Q: The target is a Kutzneria nucleic acid/nucleotide deaminase from a polymorphic toxin system, possibly a single domain of it: MSTSEPSRPPWARDAVWAAEVGKEIDPATTDPRTHVTTGIVFDDDGFRFDELVISGEHSEWFVKADAYLREHLTSPAVRKPRLTAVPVASHVEVQLAMLMREFNIKHLTVVINHDSICSGFLSCPRAVAAILPRGSALTVWTRGAGLPSVLEGRRR

The starting nanobody, numbered sequentially along its chain, is: EVQLVESGGGLVQPGGSLRLSCTASGMDSKSPSMGWYRQAPGNQRELAATINNVGITKYADSVKGRFTISRDKNTVYLQMNSLKPEDTAVYYCHLHIRRLVTPDIDYWGQGTQVTVSS

Predicted complex (target, then binder):
Amino acid sequence: MSTSEPSRPPWARDAVWAAEVGKEIDPATTDPRTHVTTGIVFDDDGFRFDELVISGEHSEWFVKADAYLREHLTSPAVRKPRLTAVPVASHVEVQLAMLMREFNIKHLTVVINHDSICSGFLSCPRAVAAILPRGSALTVWTRGAGLPSVLEGRRR
Amino acid sequence: EVQLVESGGGLVQPGGSLRLSCTASGMDSKSPSMGWYRQAPGNQRELAATINNVGITKYADSVKGRFTISRDKNTVYLQMNSLKPEDTAVYYCHLHIRRLVTPDIDYWGQGTQVTVSS
Repeated sequence: MSTSEPSRPPWARDAVWAAEVGKEIDPATTDPRTHVTTGIVFDDDGFRFDELVISGEHSEWFVKADAYLREHLTSPAVRKPRLTAVPVASHVEVQLAMLMREFNIKHLTVVINHDSICSGFLSCPRAVAAILPRGSALTVWTRGAGLPSVLEGRRR
Repeated sequence: EVQLVESGGGLVQPGGSLRLSCTASGMDSKSPSMGWYRQAPGNQRELAATINNVGITKYADSVKGRFTISRDKNTVYLQMNSLKPEDTAVYYCHLHIRRLVTPDIDYWGQGTQVTVSS
């Protein structure tokens, strides 16, 4: 995959490919109380990164994303008294967005073992849009999806 | 500990063929790229062929059409046909692990000599 064309290889747009990749992430969905979201990350040349990205509050990317979102978002949920962490900052999608921003990565693809992209008042799409600059995007395959979700940056 | 065990080198006449193999063991990585680099005396080590974790191959122009890289799990093969004296070199197995937040990791075999001479 040289230079003239896509930010993603054609094979990474295929739900069959995504489902096969997803089999490597053992779903802890049988006990939702202990379930953590895990992601397998690919670059645009089809190289799979060795590290899994795991949801939670222990990574430096959570810390950076939490700090950024608290400073730059004014939603009532983020500004509540006693709010010590922005919940969405712990999610795989948001941690990856923060990493992509720090290293000026324009695009990554991630396959996660969760059925959906997080939603609510401060959703993963909204948080990613706030973190990533315009022209950057994160492509997310959720478990069982027939199409990926593309989370585009909107930060100036 | 990661170990790369190479085999298949030797002496062959011009126009002949050799098949190199390299088996990787002891690694935790699920997704290495593997390949072969070569180094002739007095030269820098150069790429011969690689195959990544999804089967995409890359070849040096000097070997394209004559060499074929293939992979079966943790073993990589290099089929070398129509060998020329210019192919004489030590061939090193190479394993590459793409990392997201820390530097990539590279492992090298000890090398196997390929000599093409009448």

A: Every structure and binding outcome here is computed, not measured.

Q: The binder's S33, in CDR1, rests against target F47. Could S33->G cost it some grip?

A: No, the predicted grip tightens, and this becomes the reference. G33 only grazes F47, and binder K30 leaves target R48. Lost contacts don't explain a gain, though glycine may let the loop settle differently.

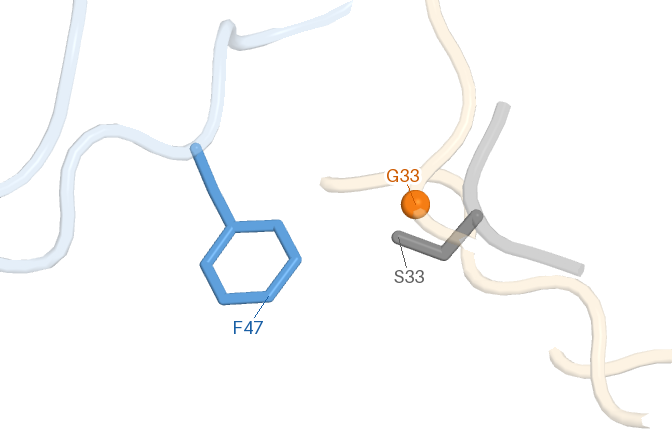
S33->G beside target F47, with the old side chain gray, the new one orange and target residues blue. Here and below, any dashes link polar atoms that lie close in one sampled model; the text counts only contacts that most of the models share.

Q: S31 lies against target R48, and R99 in CDR3 forms a salt bridge with target E51. Do S31->W and R99->K strengthen the hold?

A: No, predicted binding stays roughly level, so neither is kept. W31 still meets R48, now joined by binder N53, and K99 pairs with target D50 and E51. Lysine preserves the positive charge, which probably suits this acidic patch.

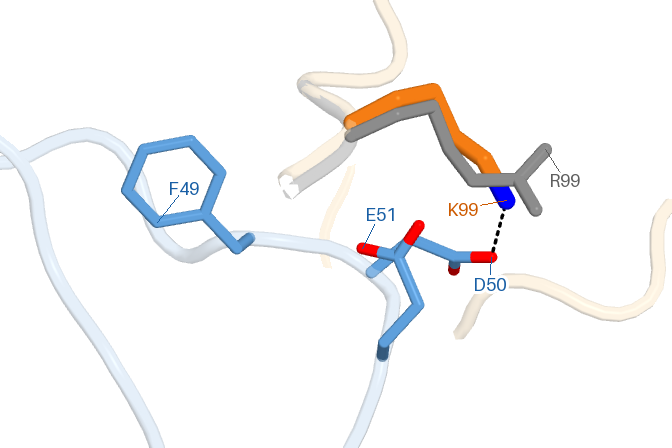
R99->K with target F49, D50 and E51.

Q: R98 pairs with target D43, lies against F47 and F49, and hydrogen-bonds backbone to backbone with D50. V101 touches target W61, L99 and F103. How's binding affected by R98->S with V101->L?

A: Very negatively in the prediction, and both are dropped. No reliable pose emerges. Serine lacks arginine's charge and reach, a plausible cause, but the bulkier leucine may contribute.

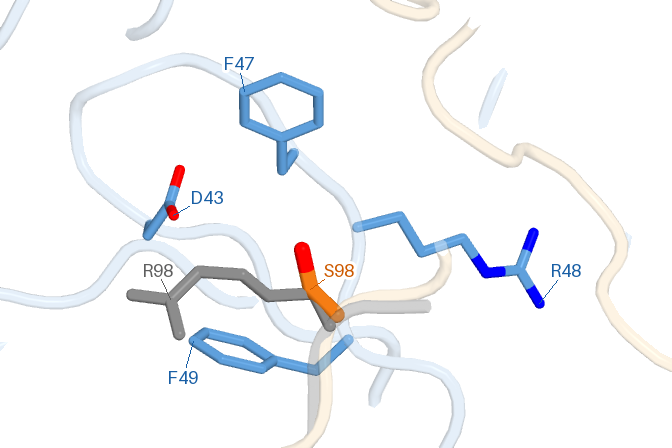
R98->S with target D43, F47, R48 and F49.

Q: I56 in CDR2 brushes target D45 and G46, while I97 sits against target D50. Is the variant with I56->L and I97->T a stronger binder than the reference?

A: No, it is predicted to be weaker and is set aside. Its placement is uncertain. Leucine branches differently and threonine is smaller and more polar, so either could disturb the fit.

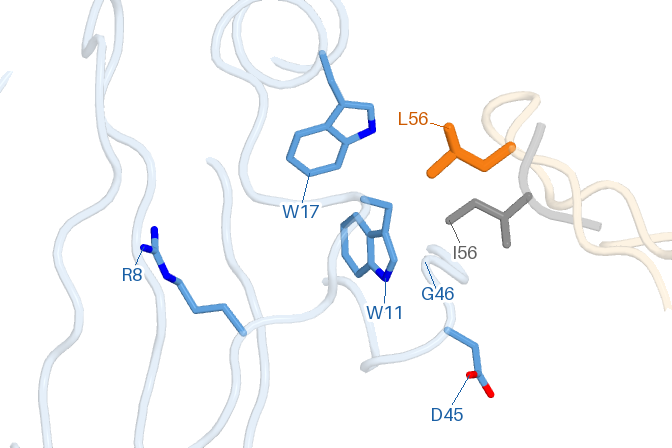
I56->L with target R8, W11, W17, D45 and G46.

Q: S31 touches target R48, and R98 bridges to target D43. Could S31->G with R98->E cost the binder some grip?

A: Yes, the predicted grip loosens sharply, with no dependable pose, and the reference stays. Glutamate would put a negative charge near D43 and probably be repelled, though the glycine's share is unknown.

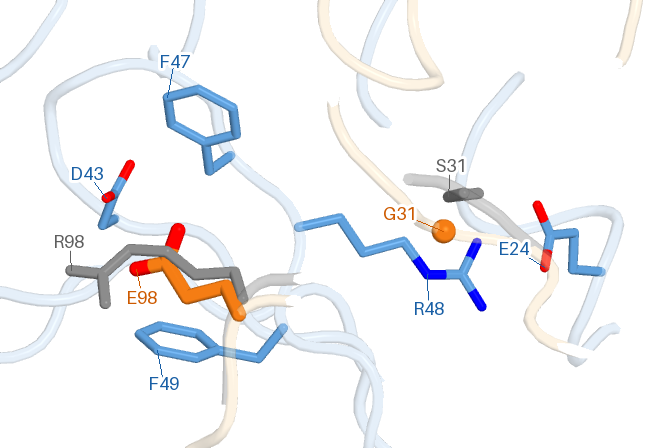
R98->E and S31->G with target E24, D43, F47, R48 and F49.

Q: T102 in CDR3 just reaches target E51. Does T102->N strengthen the hold?

A: No, computed binding hardly moves, and threonine stays. N102 also skims E51, while binder L100 stops packing against it. Position 102 seems too peripheral for this polar swap to matter.

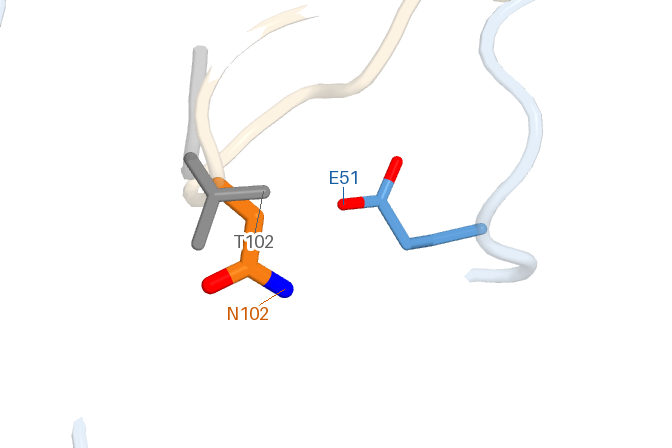
T102->N beside target E51.

Q: L100 nestles among target V41, F49, E51 and L99, with a backbone hydrogen bond to E51. How's binding affected by L100->Y?

A: Negatively, by a large predicted margin, so leucine stays. The model finds no convincing pose. This mostly nonpolar site may not accommodate tyrosine's length or its hydroxyl.

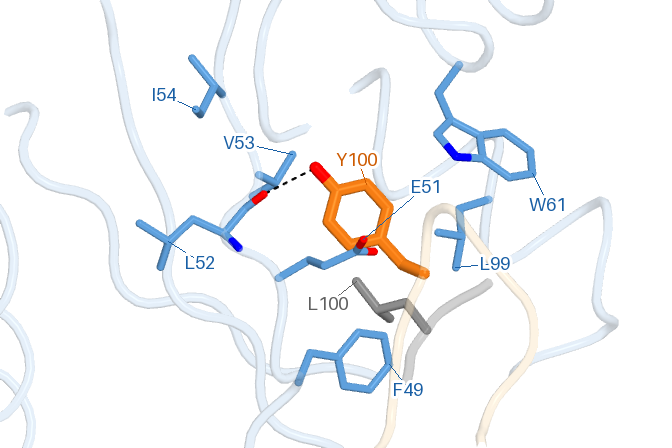
L100->Y with target F49, E51, V53, W61 and L99.

Q: S29 hydrogen-bonds to target D50, and T102 grazes target E51. Is the variant with S29->R and T102->R stronger than the reference?

A: No, it is predicted to be equivalent and isn't kept. R29 lies against target R48, bringing like charges together, R102 finds no lasting partner, and binder R99 loses its bridge to E51. Neither new charge finds an acid, which may be why nothing is gained.

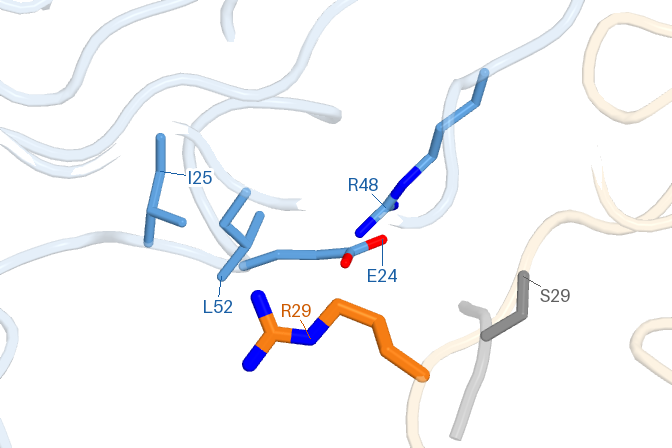
S29->R with target E24, I25, R48 and L52, the old binder laid onto the new pose.

Q: In CDR2, N52 hydrogen-bonds to the backbone of target D45 and G46 and touches F47, while V54 meets target W17 and F42. Could N52->T with V54->A cost some grip?

A: No, the modelled grip tightens, and both enter the reference. T52 keeps the G46 bond and lies against G46 and F47, while A54 retains W17. Compact side chains may let the loops fit together better, but neither change can be credited alone.

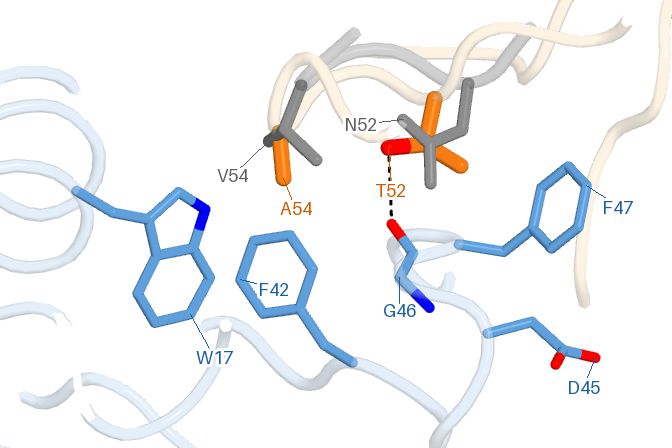
N52->T and V54->A with target W17, F42, D45, G46 and F47.

Q: T52 now sits on target G46 and F47, and R98 still engages target D43, F47, F49 and D50. Do T52->Y and R98->Y strengthen the hold?

A: No, predicted binding gets much weaker, and both are discarded. No trustworthy pose appears. Tyrosine cannot replace the salt bridge at 98, and it may crowd the target's loop at 52.

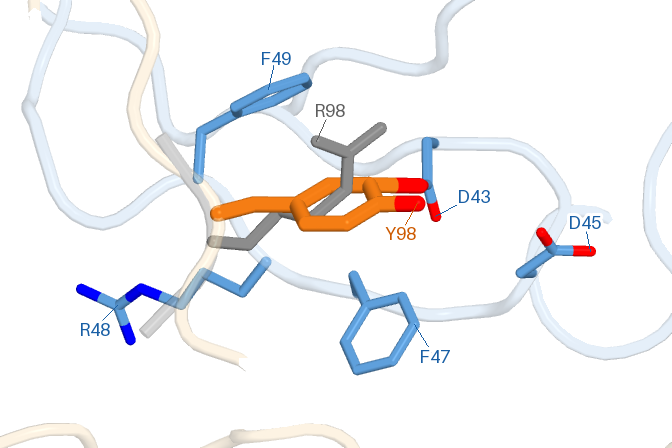
R98->Y with target D43, D45, F47, R48 and F49.

Q: T52 bonds to the backbone of target G46, and L100 touches target F49, E51 and L99. How's binding affected by T52->D with L100->N?

A: Very negatively in the model, which cannot place the binder with confidence, so neither stays. Aspartate brings negative charge toward an acidic loop, and asparagine puts a polar group in a greasy site. Either could be responsible.

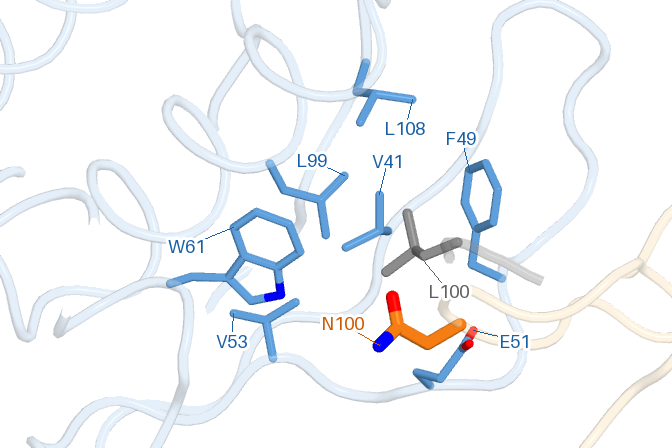
L100->N with target V41, F49, E51 and L99, the variant laid onto the earlier design's pose.

Q: With L100 against target F49, E51 and L99, is the L100->F variant stronger than the reference?

A: No, the two are predicted to be equivalent, and leucine remains. F100 keeps those partners and adds target V41 and L96. Binder N53 gains a bond to target R48's backbone, but V101 loses target L99. Since a ring fits, tyrosine's hydroxyl looks like the earlier problem, although the reference has changed in between.

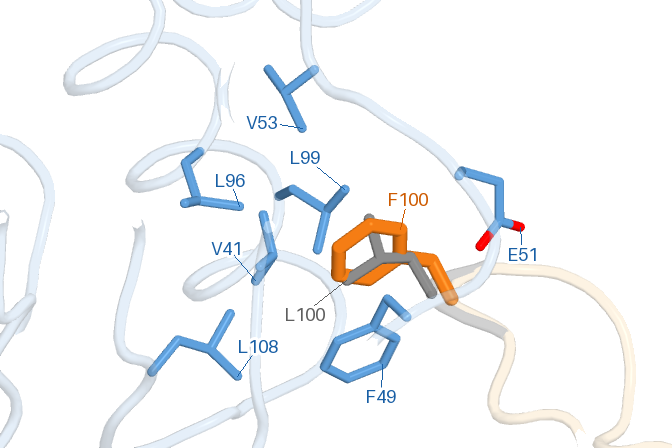
L100->F with target V41, F49, E51, L96 and L99.

Q: S31 touches target R48, and A54 touches target W17. Could S31->A with A54->F cost some grip?

A: No, the predicted grip tightens, and this is the new reference. A31 stays against R48, while F54 trades W17 for target V21, E24 and F42. The ring may usefully cover nonpolar surface there, but alanine could also account for the gain.

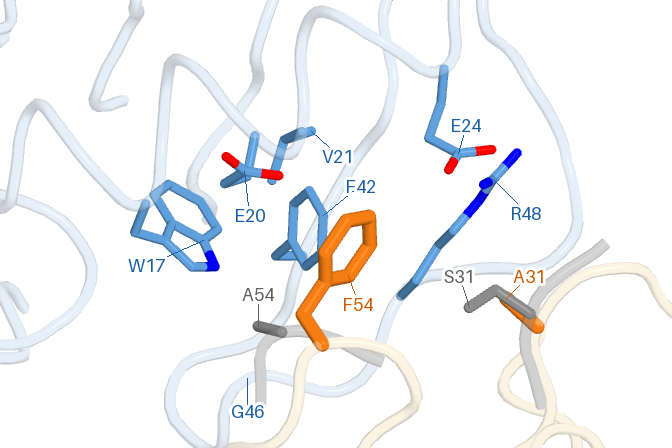
A54->F and S31->A with target W17, V21, E24, F42 and R48.

Q: I56 now rests on target W11, and T102 skims target E51. Do I56->L and T102->I strengthen the hold?

A: No, predicted binding gets far weaker, and both are dropped. The new residues keep the same partners. Binder R99 loses its bridge to E51, but that happened before without harm, so the contacts don't explain the drop. I56->L appears in two weakened variants, making it a suspect, though it is never tested alone.

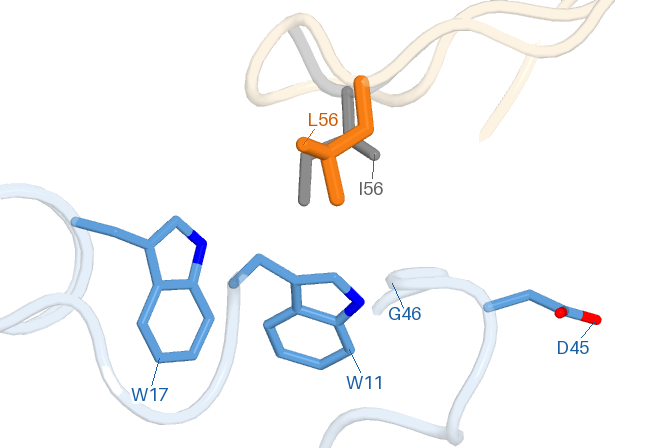
I56->L with target W11, W17, D45 and G46.

Q: Given T102's light touch on target E51, how's binding affected by T102->S?

A: It isn't, really, according to the prediction, and the reference stands. S102 grazes E51 too, so threonine's methyl group seems to add little.

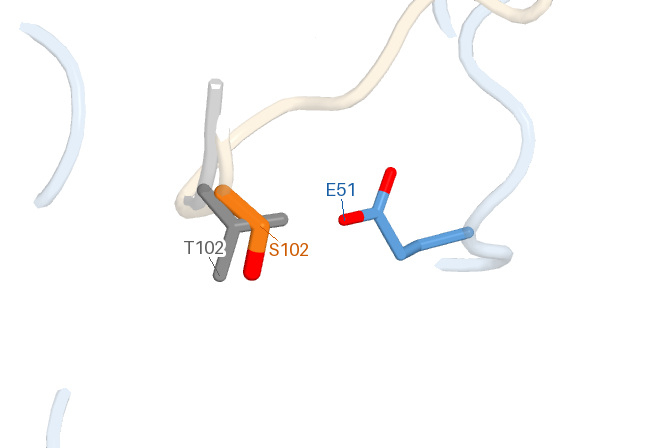
T102->S beside target E51.

Q: F54 lies against target V21, E24 and F42, and H96 in CDR3 against target F47. Is the variant with F54->N and H96->I stronger than the reference?

A: Yes, it is predicted to be stronger, and both are kept. N54 only brushes target W17, V21 and F42, while I96 stays on F47. Isoleucine may suit that ring better than the more polar histidine, though the changes aren't separated. A large side chain at 54 appears dispensable.

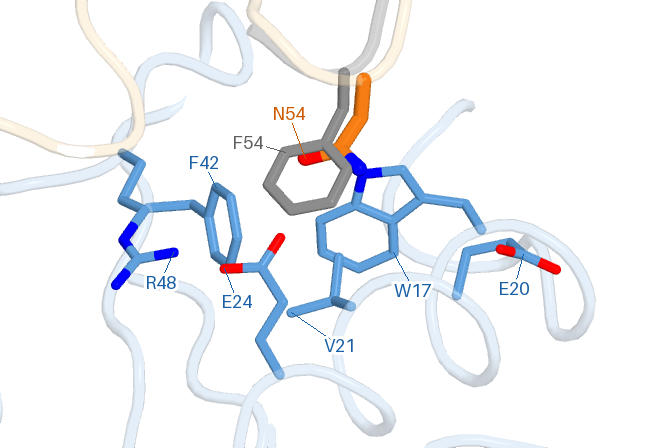
F54->N with target W17, V21, E24 and F42.

Q: Which design is best overall?

A: That last variant, carrying S31->A, S33->G, N52->T, V54->N and H96->I. It is predicted to bind far better than the start, with moderate confidence in its interface. Its sequence is: EVQLVESGGGLVQPGGSLRLSCTASGMDSKAPGMGWYRQAPGNQRELAATITNNGITKYADSVKGRFTISRDKNTVYLQMNSLKPEDTAVYYCHLIIRRLVTPDIDYWGQGTQVTVSS

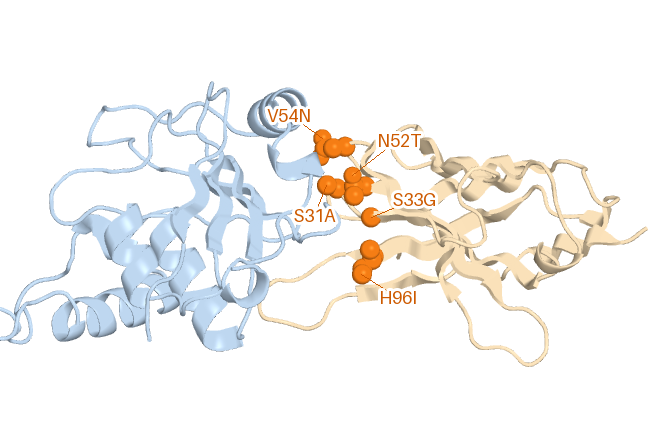
The final complex, with the target pale blue, the binder pale orange and side chains that differ from the start as orange spheres.

Q: What does this target want from a binder?

A: The predictions favor a CDR3 laid along the target's loop from D43 to E51. Arginine at binder position 98 supplies a charge for D43, a long side chain for F47 and F49, and a backbone bond to D50. Every variant replacing it fares far worse, though each carries a second change. Position 100 needs a nonpolar side chain, leucine or phenylalanine, against target V41, F49 and L99. Alongside, binder I97 meets D50, V101 meets W61, and position 99 appears to accept arginine or lysine near E51.

Target F47 is covered by binder T50, T52 and I96, and the models prefer glycine to serine at nearby 33. At the edges, binder I56 rests on target W11 and W17, K58 pairs with D45, and S29 bonds to D50. Positions 31 and 54 seem flexible, and 102 tolerates polar swaps.

The predictions argue against tyrosine at 100. Less certainly, since these come only in pairs, they argue against losing the charge at 98, asparagine at 100, tyrosine or aspartate at 52, and leucine at 56.